# Designing a minibinder against EGLN3

A phenylalanine on a helix of human prolyl hydroxylase EGLN3 gives this site its landmark: an aromatic ring among small nonpolar side chains and glutamates.

The target sequence is: MPLGHIMRLDLEKIALEYIVPCLHEVGFCYLDNFLGEVVGDCVLERVKQLHCTGALRDGQLAGPRAGVSKRHLRGDQITWIGGNEEGCEAISFLLSLIDRLVLYCGSRLGKYYVKERSKAMVACYPGNGTGYVRHVDNPNGDGRCITCIYYLNKNWDAKLHGGILRIFPEGKSFIADVEPIFDRLLFFWSDRRNPHEVQPSYATRYAMTVWYFDAEERAEAKKKFRNLTRKTESALTED

The starting binder, 65 residues in three helices, is: DEEEIEELIRRIEELLERVRRGGHTRWYRFFLRLFREFARARDREALFRLYEAVKEFLEKARRER

The predicted pose of the binder on its target:
Amino acid sequence: MPLGHIMRLDLEKIALEYIVPCLHEVGFCYLDNFLGEVVGDCVLERVKQLHCTGALRDGQLAGPRAGVSKRHLRGDQITWIGGNEEGCEAISFLLSLIDRLVLYCGSRLGKYYVKERSKAMVACYPGNGTGYVRHVDNPNGDGRCITCIYYLNKNWDAKLHGGILRIFPEGKSFIADVEPIFDRLLFFWSDRRNPHEVQPSYATRYAMTVWYFDAEERAEAKKKFRNLTRKTESALTED
Amino acid sequence: DEEEIEELIRRIEELLERVRRGGHTRWYRFFLRLFREFARARDREALFRLYEAVKEFLEKARRER
Repeated sequence: MPLGHIMRLDLEKIALEYIVPCLHEVGFCYLDNFLGEVVGDCVLERVKQLHCTGALRDGQLAGPRAGVSKRHLRGDQITWIGGNEEGCEAISFLLSLIDRLVLYCGSRLGKYYVKERSKAMVACYPGNGTGYVRHVDNPNGDGRCITCIYYLNKNWDAKLHGGILRIFPEGKSFIADVEPIFDRLLFFWSDRRNPHEVQPSYATRYAMTVWYFDAEERAEAKKKFRNLTRKTESALTED
Repeated sequence: DEEEIEELIRRIEELLERVRRGGHTRWYRFFLRLFREFARARDREALFRLYEAVKEFLEKARRER
């Protein structure tokens, strides 16, 4: 059996036997010890470097207040990493593994057909008691179908440090609390099925988020945005 | 099992040399750092993941030339 076959089966098995069933039955799932300590430390090291060198900026709101930062609604500081930047080899490695998991999910994501994803959003809550109010990542059809979050926080004690991701699965009688612990990889449907919040964080809380797009919904969203921008520009220039 | 680990080490060393000779200095340093840790720990699964990752990197780099 070729060496590549063994590796492929492990990730494919996780995708087909765990991720796909959990997404359809529950709407979210997570894997612990995803990268292992050595690789996870490389990712954390780079994220800390980005934070310490001032690369992170206040997170912005979407929708009617797009481009406006409201810290009482979301308290994270963020930057976007594509993976080809100098020093981002560990992040690129992580992204390639997540991409492979989603690829192995393939056509088993219901009506979704994934052909692209976002850059990685590297995020930090500075530990001043801020969080992120209850929200839905994609409430209005912007193309995002899967949210994936990789957590980087060692020795996290939620009772002391807070920062729990609380998910309110639509139509379910339970609430899910996800601790942002080191080397945890979380997946959830990005739409109205999973409203969620980040509870106040009292220690520096690092995470990296990537969104996967449904091809059809994303194409329609891009078309709609171009039309709105064109109309706005026309109204401004008519005077 | 032990023979499989030694074969993985040998193959990764060959691939890493190709990464170095290809001028991919930052990736070489990153992969070498992982390789040293996984080889020291004799972690078969980690070595296999690394082997596949370096192989995939080299194939992608070849296609982009």

All structures and binding changes here are computed predictions, not measurements. Each trial mutates the best binder so far, called the working design, and is compared with it.

Initially, binder helix 2 lies against target Val38, Val39, Cys42, Glu89 and Phe93, while helix 3 reaches target Arg100 and the target's N-terminal segment.

## The two contact helices

Against the starting design, L34V+F48Q is predicted to win on affinity. On helix 2, the shorter Val34 touches target Val38 as well as Val39. On helix 3, Gln48 gives up the phenylalanine's contact with target Ile6. The binder shifts, and either mutation could be responsible. Both carry forward.

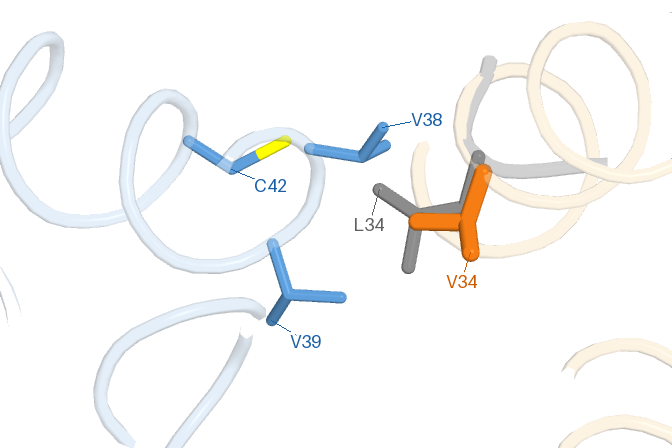
L34V beside target Val38, Val39 and Cys42, with the old side chain gray, the new one orange and target residues blue. In every panel, a dashed line is a polar contact in that particular model; the text counts only contacts that most of the models share.

Trial 2 is W27Y+R33M+E37V, on helix 2. The predicted call: it greatly reduces binding. Beforehand, binder Trp27 covers target Glu89, Ser92 and Phe93, Arg33 pairs with target Glu45, and Glu37 touches target Val38. Afterwards the binder cannot be placed reliably, perhaps because packing and charge pairing are disturbed together.

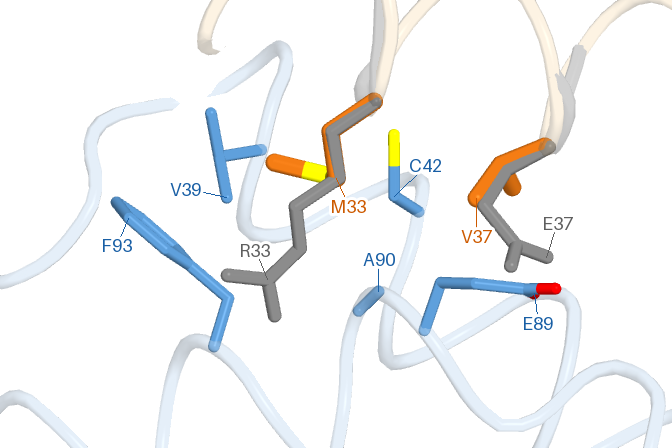
R33M+E37V near target Val39, Cys42 and Phe93, with the old binder overlaid on the new pose.

Trial 3 makes F38V+E45Y+A46L. Predicted affinity worsens sharply. On helix 3, Tyr45 trades a salt bridge with target Arg8 for backbone hydrogen bonds, and Leu46 rests against that arginine. Binder position 38, however, loses target Val38, suggesting that the new contacts cannot replace the ring or the charge pair.

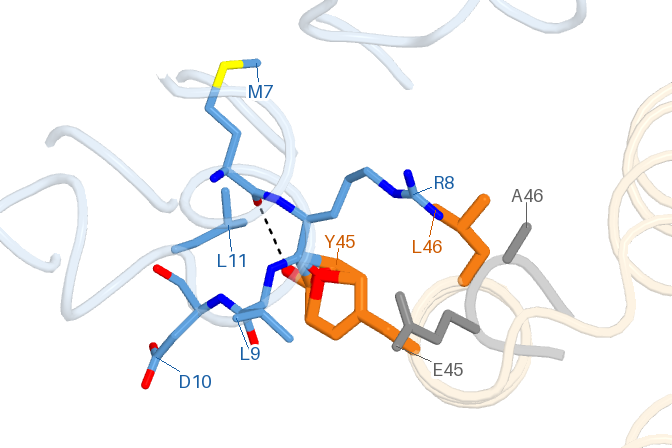
E45Y+A46L beside target Met7 through Leu11.

Against the working design, R49H+K60Q ties on predicted affinity. On helix 3, His49 keeps the arginine's hydrogen bond to the backbone of target Met7 but drops those to Arg8 and Leu9, which therefore seem dispensable. Binder position 60 has no stable partner either way. Neither mutation is kept.

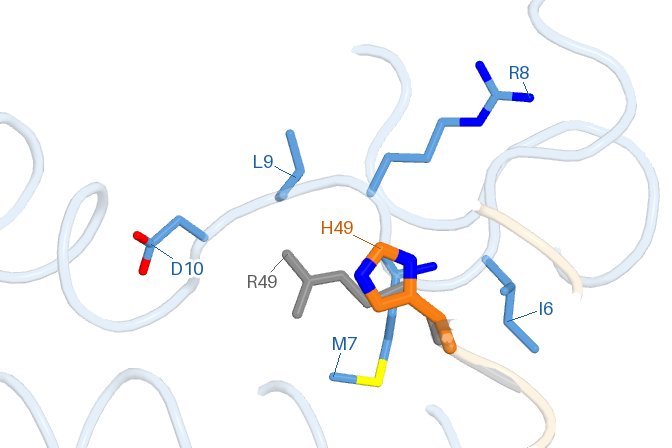
R49H beside target Ile6 through Asp10.

## Around target Glu89 and Phe93

Trial 5 is W27H+F30L+E56L. The prediction is much weaker binding. Binder Phe30 ordinarily nestles among target Cys42, Glu89, Ala90 and Phe93, beside binder Trp27, while Glu56 pairs with target Arg100. With both aromatics reduced and that charge removed, no dependable binding arrangement emerges.

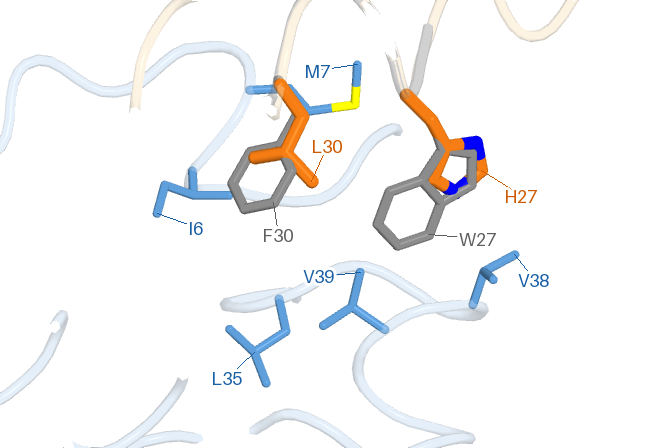
W27H+F30L near target Met7, Leu35 and Val38, with the old binder overlaid on the new pose.

Trial 6 makes W27H+A46G. Predicted affinity falls steeply. His27 retains target Glu89 but loses Ser92 and Phe93, and the binder moves. Its small ring probably cannot span the patch that tryptophan covers. Gly46 loses only a glancing contact with target Arg8, but may also destabilize helix 3.

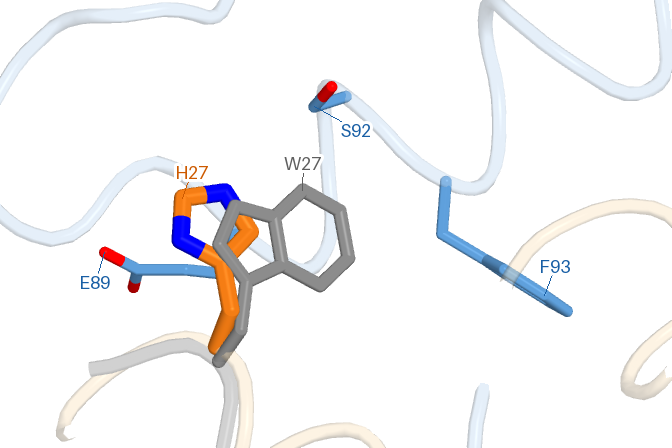
W27H beside target Glu89, Ser92 and Phe93.

Against the working design, R26H+W27N is predicted to lose heavily. Binder Arg26 normally forms a salt bridge with target Glu89, which the shorter, mostly neutral histidine is unlikely to preserve. Asparagine lacks tryptophan's broad face. The variant's placement is too uncertain to assign new contacts.

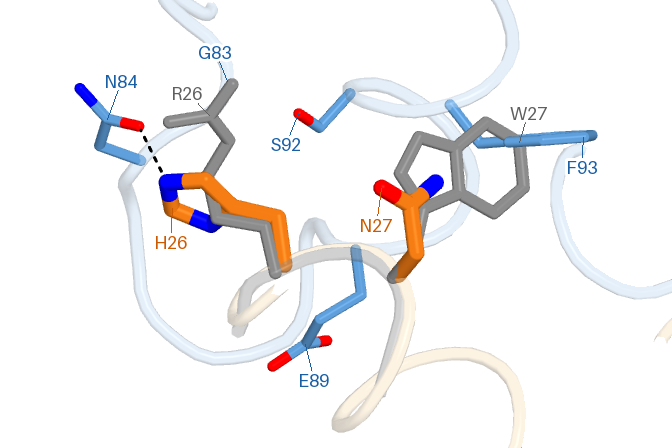
R26H+W27N near target Asn84, Glu89 and Phe93, with the old binder overlaid on the new pose.

## Target Val38 and the N-terminal segment

Trial 8 is D43Y+E56D. The predicted call: it reduces binding. Tyr43, in a binder loop, exchanges a salt bridge with target Arg8 for packing against Leu3 and Ile6. Binder Asp56, one carbon shorter than glutamate, no longer holds target Arg100. Losing two charge pairs may outweigh the added packing.

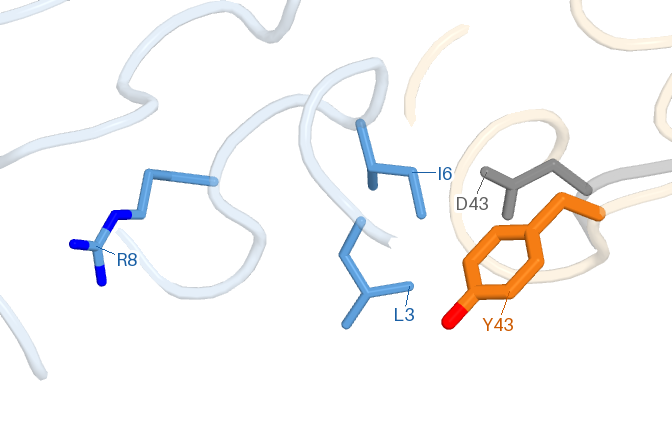
D43Y beside target Leu3, Ile6 and Arg8.

Trial 9 makes F38Y+E52D. Predicted affinity improves slightly. Binder Tyr38 preserves the aromatic contact with target Val38, and Asp52 on helix 3 touches target Gly4, where glutamate had no lasting partner. Neither can claim the small gain alone, and both join the working design.

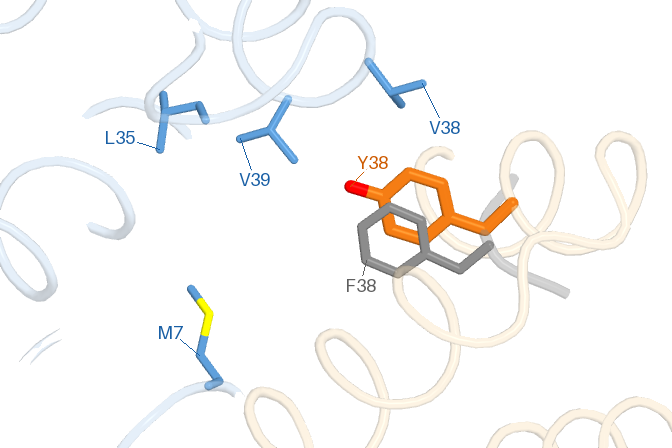
F38Y beside target Met7, Leu35, Val38 and Val39.

Against this working design, E4Y+R44F ties on predicted affinity. Neither original residue engages the target. Tyr4 on helix 1 remains unengaged, while Phe44 on helix 3 meets target Met1. A chain end is often mobile and may offer little grip. Both mutations are dropped.

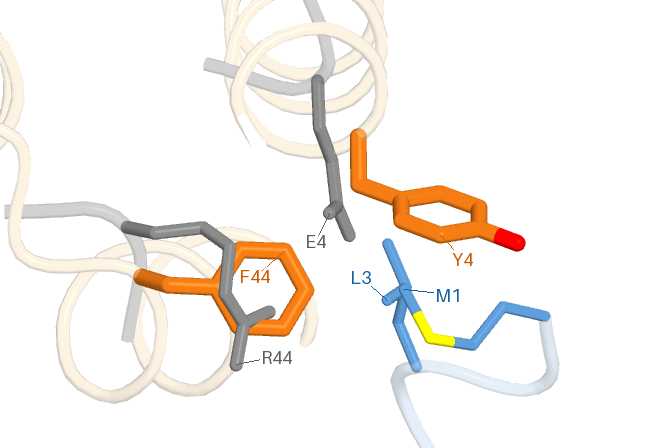
E4Y+R44F with target Met1 and Leu3.

## Along binder helix 2

Trial 11 is R26K+Y38V+R49L. The prediction is greatly reduced binding. Lys26 stays positive but loses the salt bridge to target Glu89. Binder position 38 leaves target Val38 for Leu3, and position 49 moves from target Met7 to Arg8. The shifted binder also covers less of target Phe93, which plausibly adds to the cost.

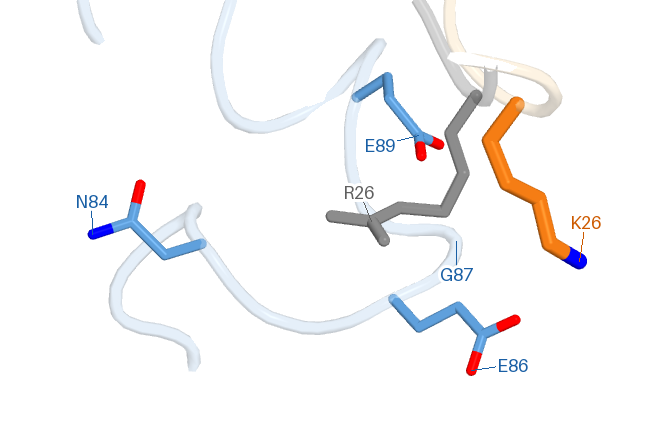
R26K beside target Asn84, Glu86, Gly87 and Glu89.

Trial 12 makes F30T+Y38F+Q48F. Predicted affinity is far worse, and the binder finds no convincing fit. Two mutations restore starting residues, so suspicion falls on Thr30, probably too small and polar to replace a ring between target Cys42 and Phe93. The trial does not isolate it.

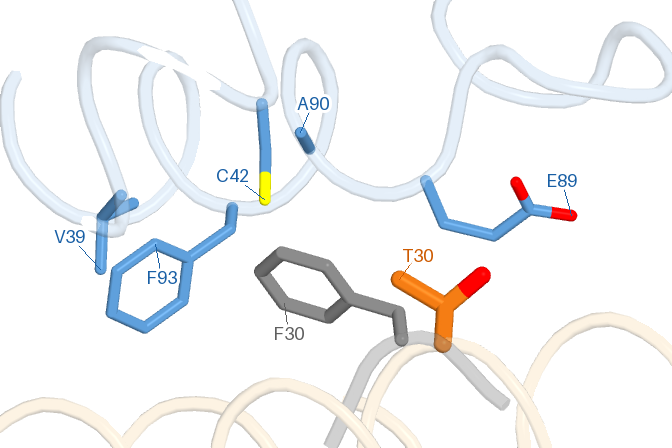
F30T beside target Cys42, Glu89, Ala90 and Phe93.

## Binder helix 3 and target Met7

Against the working design, R49M+D52Y is predicted to tie. Binder position 49 switches from target Met7 to Arg8, and position 52 from target Gly4 to Leu9. This edge of the interface apparently accepts several packing arrangements. The working design stays unchanged.

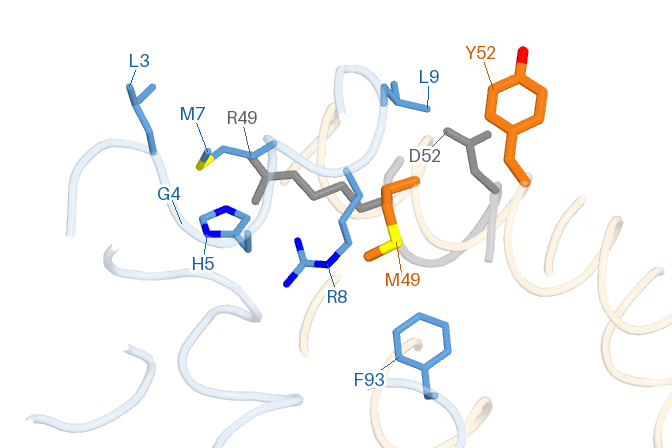
R49M+D52Y near target Gly4, Met7, Arg8 and Leu9.

Trial 14 is I9E+R49H+K60Q. The predicted call: it slightly enhances binding. His49 merely grazes target Asp10, whereas arginine lay against Met7. Binder positions 9, on helix 1, and 60 have no stable target partner before or after. The contacts do not explain the gain, and the earlier R49H+K60Q tie involved a different background. All three mutations carry forward.

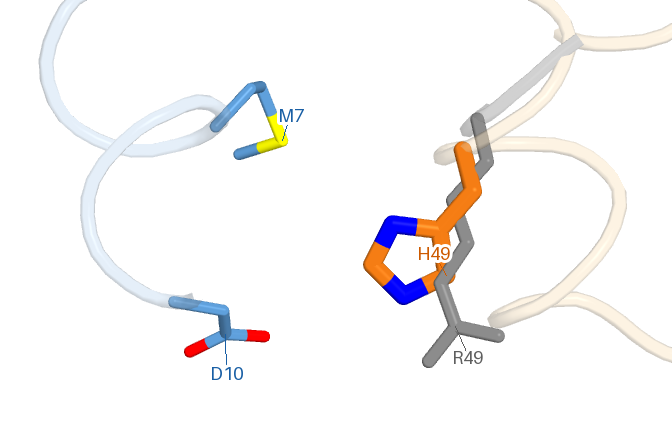
R49H beside target Met7 and Asp10.

## The nonpolar patch and its charged rim

Trial 15 makes W27H+R33K+E56A. Predicted affinity worsens. His27 again loses target Ser92 and Phe93. Lys33 keeps target Cys42 but not the salt bridge to target Glu45, and Ala56 releases target Arg100. Lost packing and lost charge pairs could both contribute.

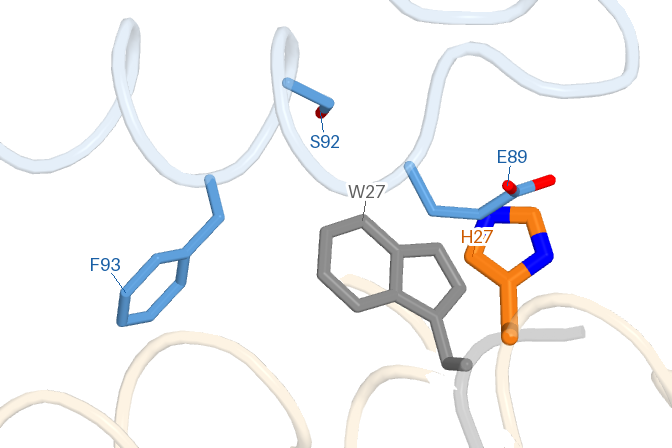
W27H with target Glu89, Ser92 and Phe93.

Against the working design, F30L+R40A loses by a wide predicted margin, with no trustworthy placement. Both sit on helix 2, but Arg40 has no regular target contact, making Phe30 the likelier loss. Leucine is also hydrophobic, so the surface beside target Phe93 seems to need a ring's size and flatness.

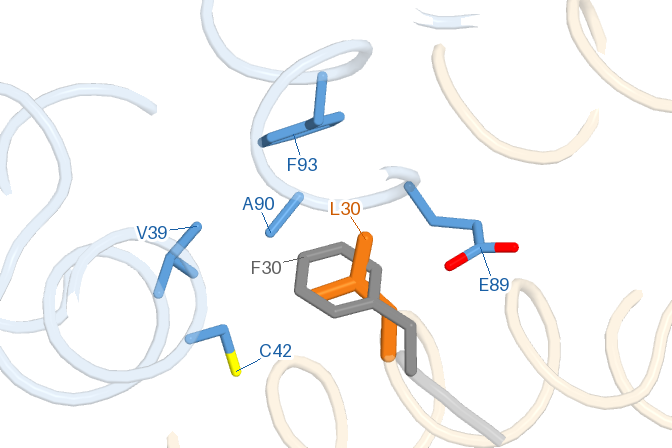
F30L beside target Cys42, Glu89, Ala90 and Phe93.

Trial 17 is Y38V+Q48L+K55W. The prediction is much weaker binding. Binder position 38 again leaves target Val38 for Leu3, and the shifted binder loses its salt bridge to target Arg100. At two previously unengaged helix 3 positions, Leu48 only brushes target Met7 and Trp55 finds no partner. Every variant with valine at binder position 38 fares poorly, suggesting that it is too short.

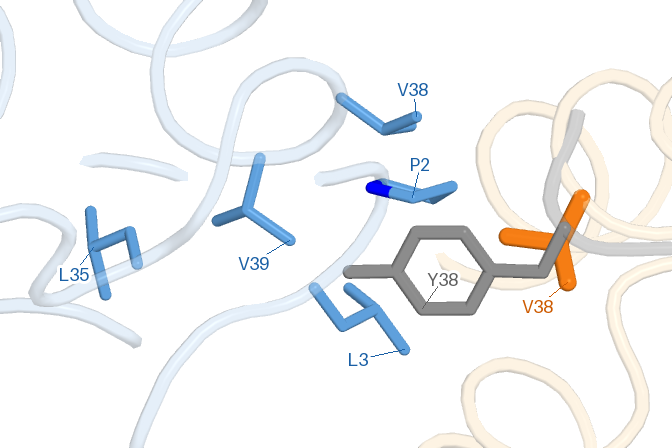
Y38V near target Leu3, Leu35, Val38 and Val39.

Trial 18 makes D52E+K55E+E56V, on helix 3. Predicted affinity is maintained. Binder position 52 moves from target Leu3 to Met7, position 55 stays unengaged, and Val56 only skims target Arg8 and Arg100. The Arg100 salt bridge thus appears expendable in this combination. The mutations are not kept.

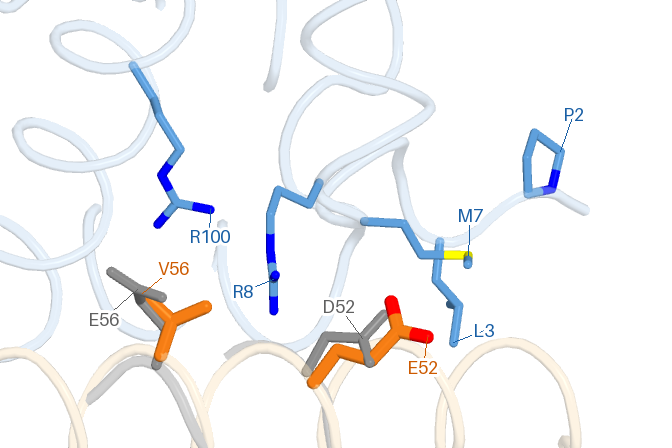
D52E+E56V near target Leu3, Met7, Arg8 and Arg100.

## The whole interface

The best design carries I9E+L34V+F38Y+F48Q+R49H+E52D+K60Q and is predicted to bind far better than the start.

Its sequence is: DEEEIEELERRIEELLERVRRGGHTRWYRFFLRVFREYARARDREALQHLYDAVKEFLEQARRER

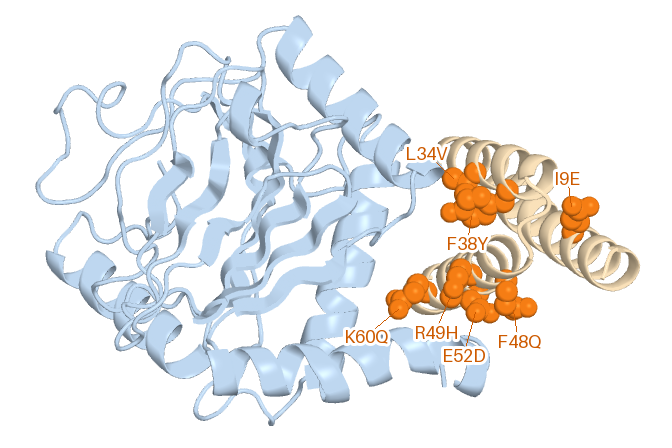
The final complex, with the target pale blue, the binder pale orange and side chains that differ from the start as orange spheres.

The predictions favor an interface carried by binder helix 2: tryptophan at 27 across target Glu89, Ser92 and Phe93, phenylalanine at 30 between target Cys42 and Phe93, and tyrosine or phenylalanine at 38 against target Val38. A compact valine fits at 34. Arginines at 26 and 33 pair with target Glu89 and Glu45, bridges that the lysine variants lack. Because mutations always come in groups, each preference is an inference.

Helix 3 is more tolerant, especially at 49 and 52, and extra contacts with the target's N-terminal segment do not reliably raise predicted affinity. Above all, the predictions favor avoiding smaller side chains in place of binder Trp27, Phe30 and the ring at 38, even hydrophobic ones.